# Side-chain swaps in a nanobody against a MoaD/ThiS family protein

The target is a MoaD/ThiS family protein from Thermoleophilia.

Target sequence: MGKLVRRTLGGDKIVAEWAPEDPESLRAASDALRREVDAGYVAMHGGEGRNEPVDELPADAEVVILTMPMGGG

Starting nanobody, numbered sequentially along the chain: QVQLVESGGGLVQAGGSLRLSCAASGSTSGIRVMGWYRQAPGKQRELVAAIARDGDTNYGDFVKGRFTISRGNAKNTVYLQMNSLSVEDTAVYYCAAYAFLTALRITPYWGQGTQVTVSS

This is the structural model for those sequences.
Amino acid sequence: MGKLVRRTLGGDKIVAEWAPEDPESLRAASDALRREVDAGYVAMHGGEGRNEPVDELPADAEVVILTMPMGGG
Amino acid sequence: QVQLVESGGGLVQAGGSLRLSCAASGSTSGIRVMGWYRQAPGKQRELVAAIARDGDTNYGDFVKGRFTISRGNAKNTVYLQMNSLSVEDTAVYYCAAYAFLTALRITPYWGQGTQVTVSS
């Protein structure tokens, strides 16, 4: 189960969740990722000290963190 | 290429208000985030406020509701309304814009800065 999370200074908000074996959940979460990037967020592969940007949903990730470049950097 | 021009800075008494403006020109279609940083002498530059394309905002902890960022009708202008100013707010305020070339390639642009000086 993966989570797409918008991280602000005020806290975290889950934007989407997916199961790697569920194509519809992957498609929906990928669409959400695209909308968030269009709004001005940067998607980062999270977990275990990893902090690398992504341009598409990594199906095997446990968490993807969205931050505003000026607010969450 | 993007150019940012700040205005509205100056000298104000403690408790007073100022409104900063920043206009972006040039290749602005890729800009998705605009905002303000500030830097006082001998201190690190710090986030004041930022606003995303969808209108979502972030503020530095020190703002405590005193400042409000907003976007002009043309989307190429942002404003910072600064109320209840204190001497600790004295700094150079820089406008910043983040242009998204791709989801992975984001270019920051900075203005030259505008001085805000708060006197007691």
């Amino acid at each position: 189960m993966g989570k797409l999370v918008r991280r602000t200074l005020g806290g975290d908000k889950i934007v989407a969740e997916w199961a790697p074996e569920d194509p519809e959940s992957l498609r929906a979460a990928s669409d959400a990722l695209r909308r968030e990037v269009d709004a001005g967020y940067v998607a980062m592969h999270g977990g275990e000290g990893r902090n690398e940007p992504v341009d598409e949903l990594p199906a095997d990730a446990e968490v993807v963190i969205l931050t505003m470049p000026m607010g969450g950097g | 290429q993007v150019q940012l021009v700040e205005s509205g800075g100056g000298l104000v008494q403690a408790g007073g208000s100022l409104r900063l403006s920043c206009a972006a020109s040039g290749s602005t279609s890729g800009i998705r985030v605009m905002g303000w940083y500030r830097q006082a002498p001998g201190k690190q530059r710090e986030l004041v406020a930022a606003i995303a394309r969808d209108g979502d905002t972030n503020y530095g902890d020190f703002v405590k509701g005193r400042f409000t960022i907003s976007r002009g009708n043309a989307k190429n202008t942002v404003y910072l309304q600064m109320n209840s100013l204190s001497v600790e707010d004295t700094a150079v305020y820089y406008c910043a814009a983040y242009a998204f070339l791709t989801a992975l390639r984001i270019t920051p642009y900075w203005g030259q800065g505008t001085q805000v000086t708060v006197s007691s």

All structures and binding outcomes described here come from computation rather than measurement.

Round 1. The binder receives R32K/D56E/N58E. In CDR1, R32 hydrogen-bonds to the backbone of target V37 and rests against D38 and G40. In CDR2, D56 forms a salt bridge with target R6 and a hydrogen bond with Y41, while N58 only grazes target T8, L9 and M68. Predicted affinity rises, and the variant becomes the parent sequence. K32 keeps the arginine's contacts and E56 loses the aspartate's bonds, but E58 settles against target T8, L9, M68 and M70 and hydrogen-bonds to the L9 backbone. Its longer reach plausibly helps, although the swaps cannot be credited separately here.

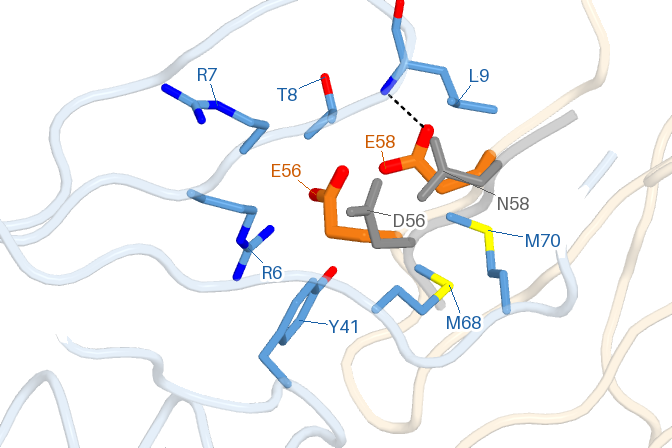
N58E and D56E, with old side chains in gray and new ones in orange, beside target R6, T8, L9, Y41, M68 and M70 in blue. In every panel, a dashed line is a polar contact in that particular model; the description keeps to bonds found in a majority of the models.

Round 2. A50L enlarges a CDR2 alanine that touches target M70. The result is a better predicted binder and is carried forward. L50 reaches both M68 and M70, whose flexible, nonpolar side chains probably suit a leucine. Elsewhere, binder Y98 and P108 gain contact with target G71 and G72 respectively, while binder V33 leaves M68 and Y37 no longer lies against M70.

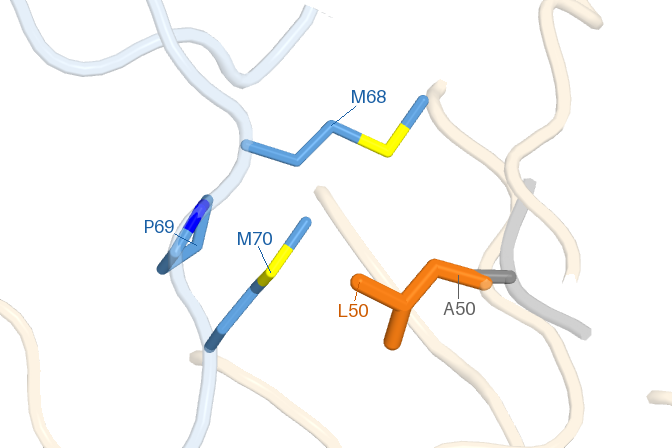
A50L beside target M68, P69 and M70.

Round 3. Y98I replaces a CDR3 tyrosine that lies along target P69, M70 and G71 and hydrogen-bonds to the G71 backbone. The swap is predicted to weaken binding greatly and is dropped. The variant cannot be placed reliably on the target, so its contacts are unknown. A short, branched isoleucine presumably replaces neither the broad ring nor its hydrogen-bonding hydroxyl.

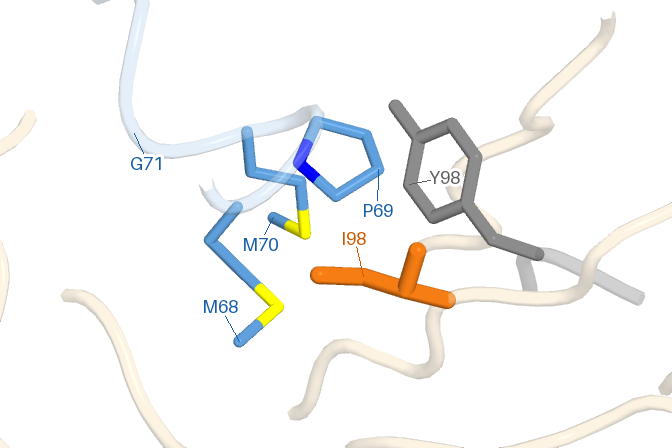
Y98I with target M68, P69, M70 and G71.

Round 4. Y59F removes the hydroxyl from a CDR2 residue that just brushes target L9. Predicted affinity is essentially unchanged, and the parent sequence keeps Y59. The phenylalanine is equally peripheral, which suggests that the hydroxyl contributes little to recognition.

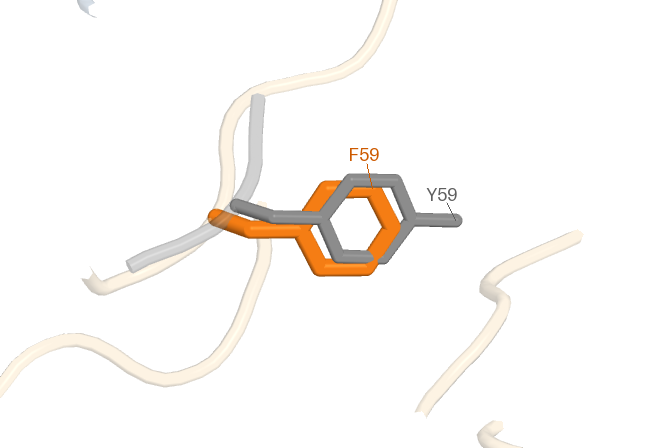
Y59F, with no target residue near enough to be drawn.

Round 5. K32R restores the original CDR1 residue where lysine bonds to the backbone of target V37 and touches D38 and G40. The variant is expected to bind about as well, and K32 stays. Arginine makes the same contacts, so either long, positively charged side chain seems to serve. The gain in round 1 therefore probably comes from the CDR2 swaps.

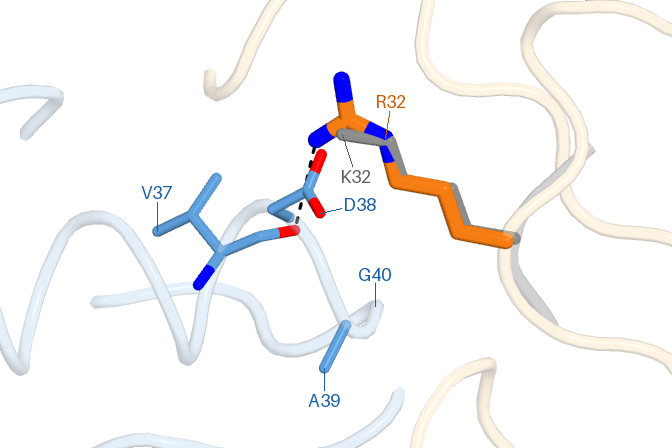
K32R beside target V37, D38, A39 and G40.

Round 6. A52M lengthens a small CDR2 side chain that sits against target M68. Predicted affinity falls sharply, and the alanine is retained. M52 touches target Y41 as well as M68, but binder L47 shifts from M70 to M68, and L50 also loses M70. The added bulk appears to disturb the neighboring fit around the two target methionines.

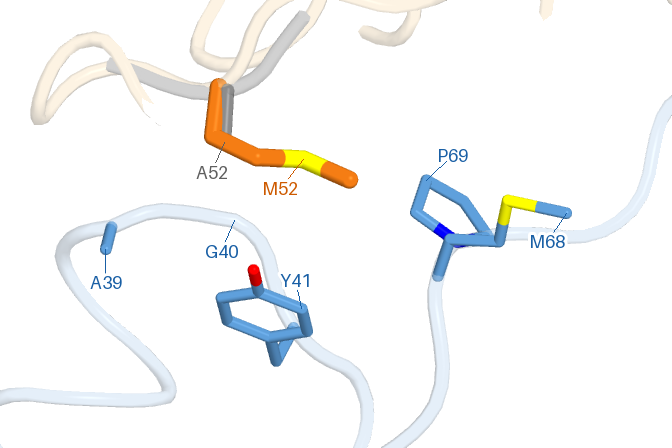
A52M among target A39, G40, Y41, M68 and P69.

Round 7. F100L changes a CDR3 ring that covers target G40, V42 and P69. This is a poorer predicted binder and is set aside. L100 makes no lasting contact, binder K32 loses its hold on target V37 and D38, and binder D54 comes near the like charge of target E36. Leucine is hydrophobic too, but probably lacks the reach and flat shape that this patch accommodates.

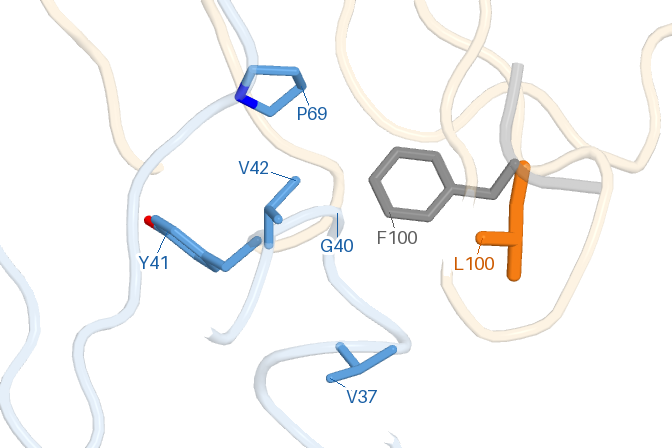
F100L with target G40, Y41, V42 and P69.

Round 8. L50A/E58N/F100W combines two reversions with a larger ring. In the parent sequence, L50 touches target M68 and M70, E58 meets those methionines plus T8 and L9, and F100 covers target G40, V42 and P69. A much weaker binder is expected, and none of the swaps is kept. A50 retains only M70, N58 loses T8, M70 and the bond to L9, and W100 loses V42. Contacts thin at all three sites, so each may share in the decline.

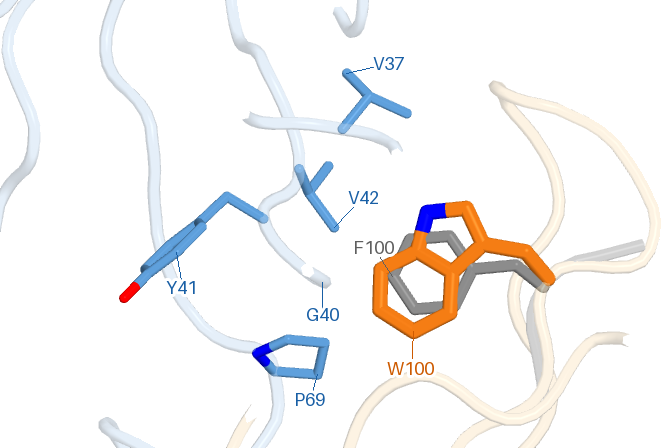
F100W with target G40, Y41, V42 and P69.

Round 9. I106M alters a CDR3 residue nestled against target V42 and P69. Predicted affinity drops steeply, leaving the parent sequence in place. M106 keeps P69 but loses V42, and binder A52 parts from target M68. The branched isoleucine may fill this spot in a way that a flexible, linear chain cannot, although the contact changes are modest for so large an effect.

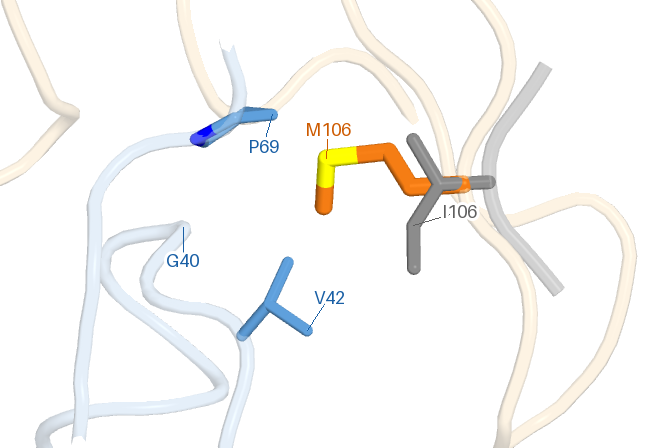
I106M beside target G40, V42 and P69.

Round 10. The binder swaps are D54E/T57V/Y98E. D54 forms a salt bridge with target R6 and touches A39, T57 skims target M68, and Y98 lines target P69 through G71. The combination is a far poorer predicted binder and is discarded. No dependable model of the complex emerges. Replacing the tyrosine with a charge beside nonpolar residues is a likely cause, in keeping with round 3, but the other swaps may contribute.

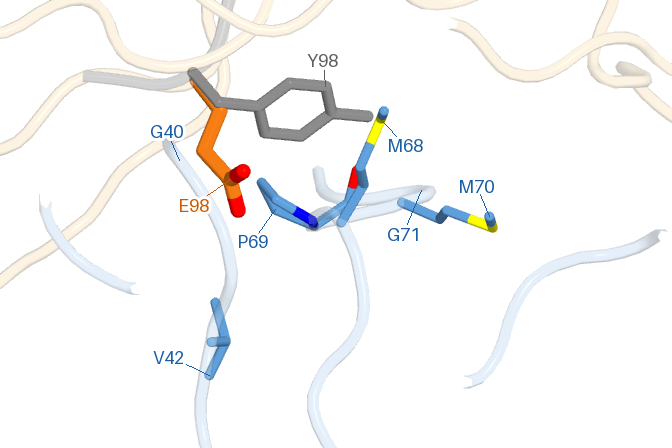
Y98E, with the variant laid onto the earlier design's pose, near target M68, P69, M70 and G71.

Round 11. E58V exchanges the CDR2 glutamate that touches target T8, L9, M68 and M70 and bonds to the L9 backbone. This swap alone is predicted to weaken binding severely, so E58 stays. How the variant would sit is uncertain. Although much of the site is nonpolar, valine is short and its side chain cannot accept a hydrogen bond, which suggests that reach and a well-placed polar tip both matter.

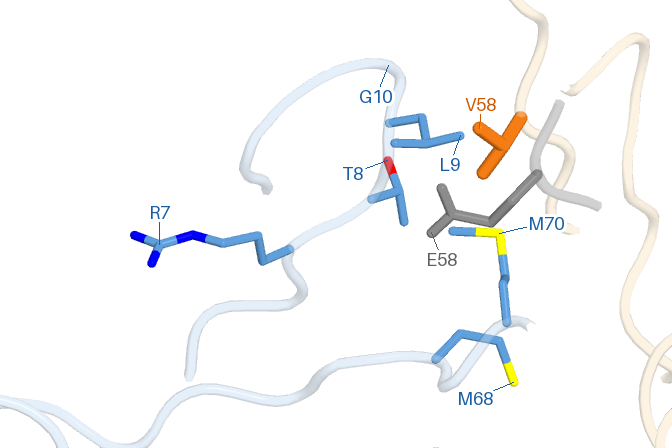
E58V with target T8, L9, M68 and M70.

Round 12. A52W/Y59F/F100W changes the binder alanine against target M68, the tyrosine at the edge of target L9, and the ring over target G40, V42 and P69. Predicted affinity falls a long way, and the variant is dropped. It has no trustworthy bound arrangement. Since Y59F alone is neutral, suspicion rests on the tryptophans, and crowding at position 52 would agree with round 6.

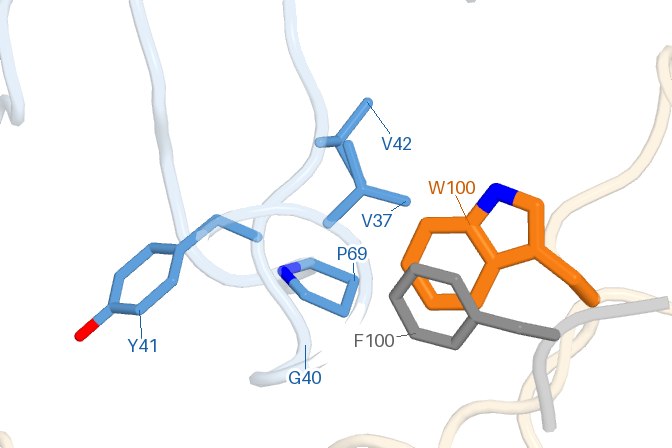
F100W, with the variant superimposed on the earlier design's pose, near target G40, Y41, V42 and P69.

Round 13. T57M lengthens a CDR2 residue in only glancing contact with target M68. Predicted binding holds level, and T57 is retained. M57 remains just as marginal, apparently adding little useful surface. Framework W110 of the binder picks up target G73, without evident benefit.

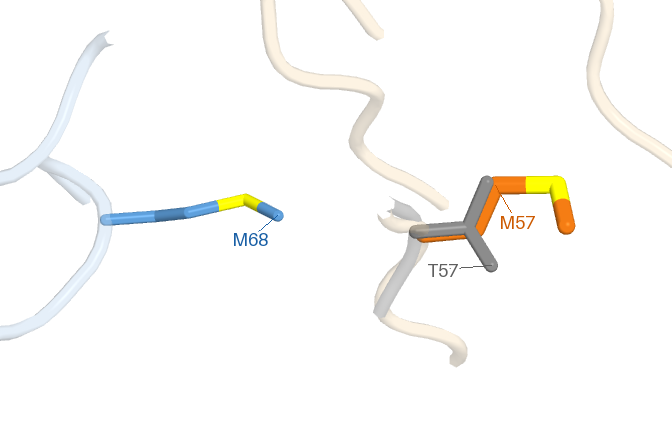
T57M near target M68.

Round 14. G55D adds an acidic side chain at a binder CDR2 position that has no persistent contact with the target. The variant is expected to be a stronger binder and becomes the parent sequence. The new aspartate also stays clear of the target, so contacts do not explain the gain. An effect on loop shape or longer-range electrostatics is conceivable.

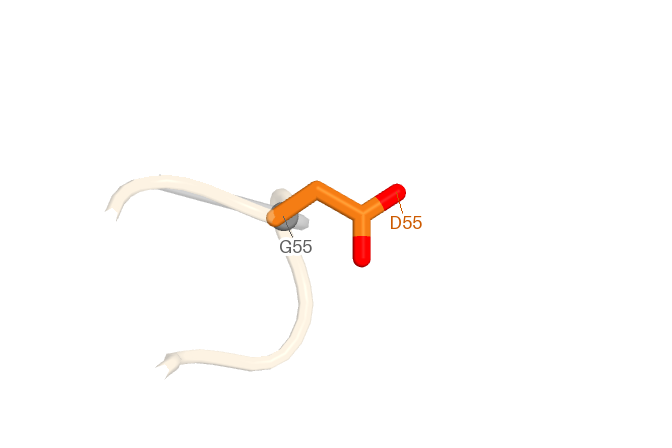
G55D in the binder, with no target residue close enough to be shown.

Round 15. The binder takes R53W/Y59V/P108A. R53 lies against target A39 and shares a backbone-to-backbone hydrogen bond with it, Y59 brushes target L9, and P108 touches target G72. Predicted affinity falls markedly, and the swaps are not adopted. None of the new residues holds a contact, the binder shifts on the target, and its I106 loses V42 and P69. Loosening CDR2 and CDR3 together may permit the shift, but no single swap can be blamed.

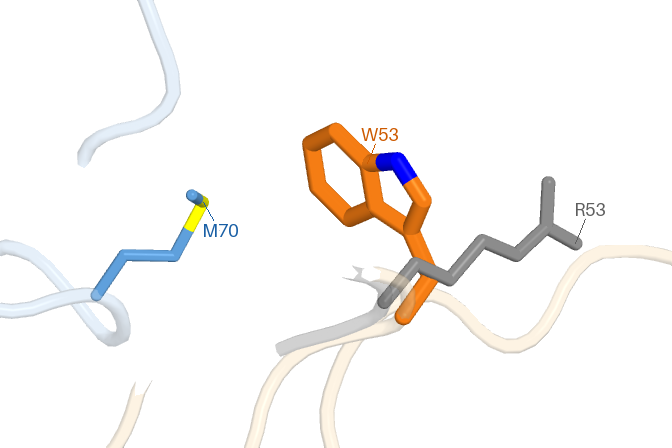
R53W, with the old binder laid onto the new pose and target M70 drawn.

Round 16. A52I puts a branched side chain in place of the CDR2 alanine, which now touches target Y41 and M68. The outcome is a much poorer predicted binder, so A52 remains. The modelling finds no convincing placement for it. Together with the methionine and tryptophan variants, this points to a space that admits only a small residue.

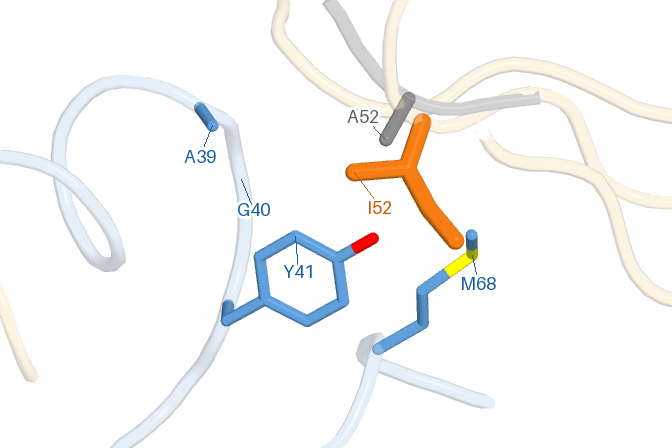
A52I, with the variant laid onto the earlier design's pose, among target A39, G40, Y41 and M68.

Round 17. E58Y/A103L/P108N changes the binder glutamate bonded to target L9, along with CDR3 residues that touch target D55 and G72 respectively. The set is predicted to weaken binding greatly and is rejected. The complex is too uncertain for new contacts to be assigned. Given round 11, losing E58 could be enough, since a rigid tyrosine is unlikely to mimic it, but the CDR3 swaps are not tested alone.

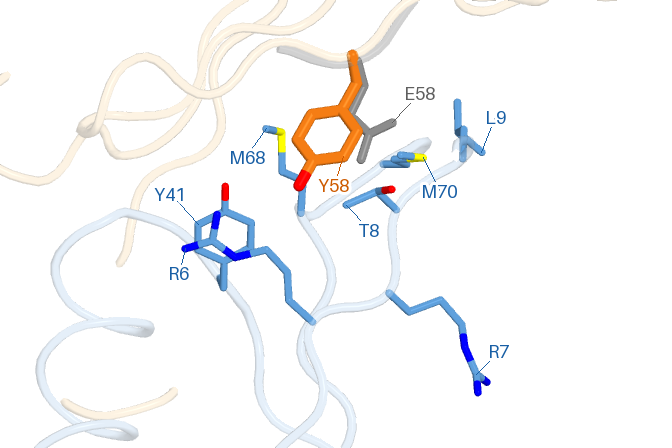
E58Y, with the variant overlaid on the earlier design's pose, near target R6, T8, L9, M68 and M70.

Round 18. The swaps are K32L/E58N/L104G. Binder K32 and E58 bond to the target backbone at V37 and L9 respectively, and L104 rests on target P53, V54 and D55. A far weaker binder is expected, and the parent sequence stands. No binding geometry can be assigned with confidence. Leucine lacks the lysine's polar end, asparagine shortens the reach at 58 and glycine removes a side chain, so several supports probably give way together.

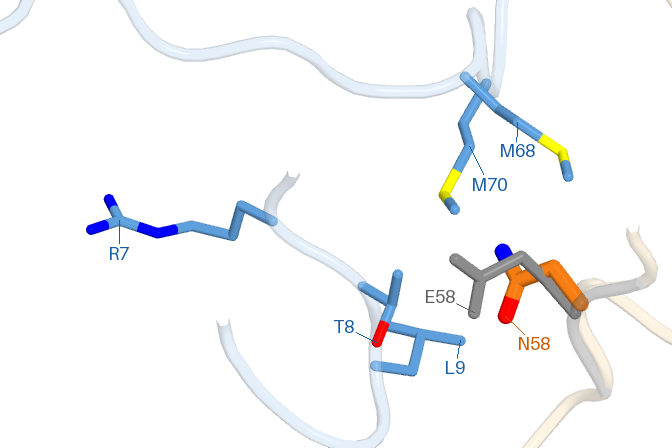
E58N, with the variant laid onto the earlier design's pose, near target T8, L9, M68 and M70.

Round 19. K32R/R53G/R105T alters the binder lysine at target V37, D38 and G40, the arginine against target A39, and a CDR3 arginine with no regular partner. Predicted affinity falls, and the variant is not kept. R32 still touches D38 and G40 but lacks the V37 bond. G53 keeps the backbone bond to A39 without packing against it, and binder F100 loses target Y41. Because K32R is neutral in round 5, the loss more likely reflects R53G, R105T or the combination.

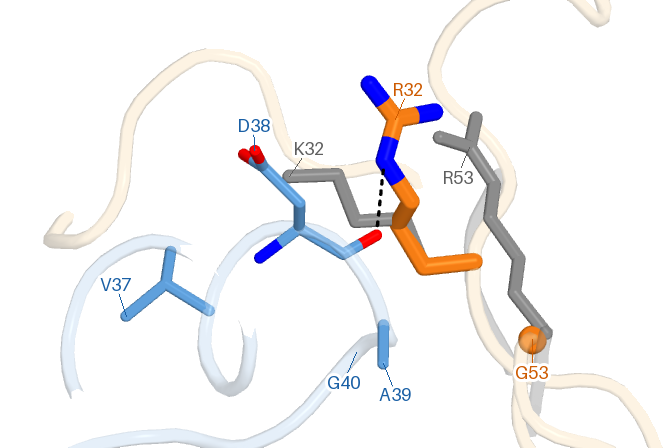
K32R and R53G beside target V37, D38, A39 and G40.

The best design overall is the parent sequence from round 14, carrying R32K/A50L/G55D/D56E/N58E. It is a far better predicted binder than the starting nanobody, and its interface is modelled with confidence.

Final sequence: QVQLVESGGGLVQAGGSLRLSCAASGSTSGIKVMGWYRQAPGKQRELVALIARDDETEYGDFVKGRFTISRGNAKNTVYLQMNSLSVEDTAVYYCAAYAFLTALRITPYWGQGTQVTVSS

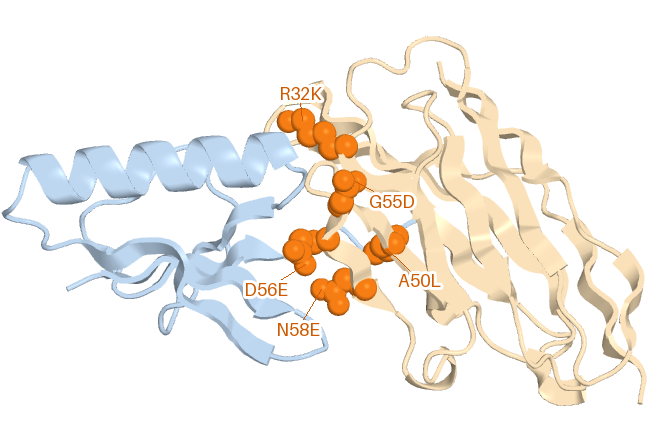
The whole final complex, with the target in pale blue, the binder in pale orange and side chains that differ from the start as orange spheres.

The predictions favor a binder that fits closely around the target's tail, from M68 to G73. Binder L47 and L50 supply nonpolar surface for the methionines, while Y37, Y98, P108 and W110 follow the terminal glycines. Single swaps support leucine at 50, a small alanine at 52, a glutamate at 58 that reaches the target L9 backbone, and a tyrosine at 98 that offers both a ring and a hydrogen bond. Over target V42 and P69, the preference is for phenylalanine at 100 and isoleucine at 106.

Around this core, the favored models have lysine or arginine at binder position 32, R53 against target A39, D54 paired with target R6, and L104 on the target loop from P53 to D55. Aspartate at binder position 55 improves predicted binding for reasons the contacts do not reveal, and the peripheral swaps T57M and Y59F make little difference. The predictions argue against adding bulk at 52, giving up E58 or Y98, and treating hydrophobic residues as interchangeable at 100 and 106, where shape appears to matter as much as nonpolar character.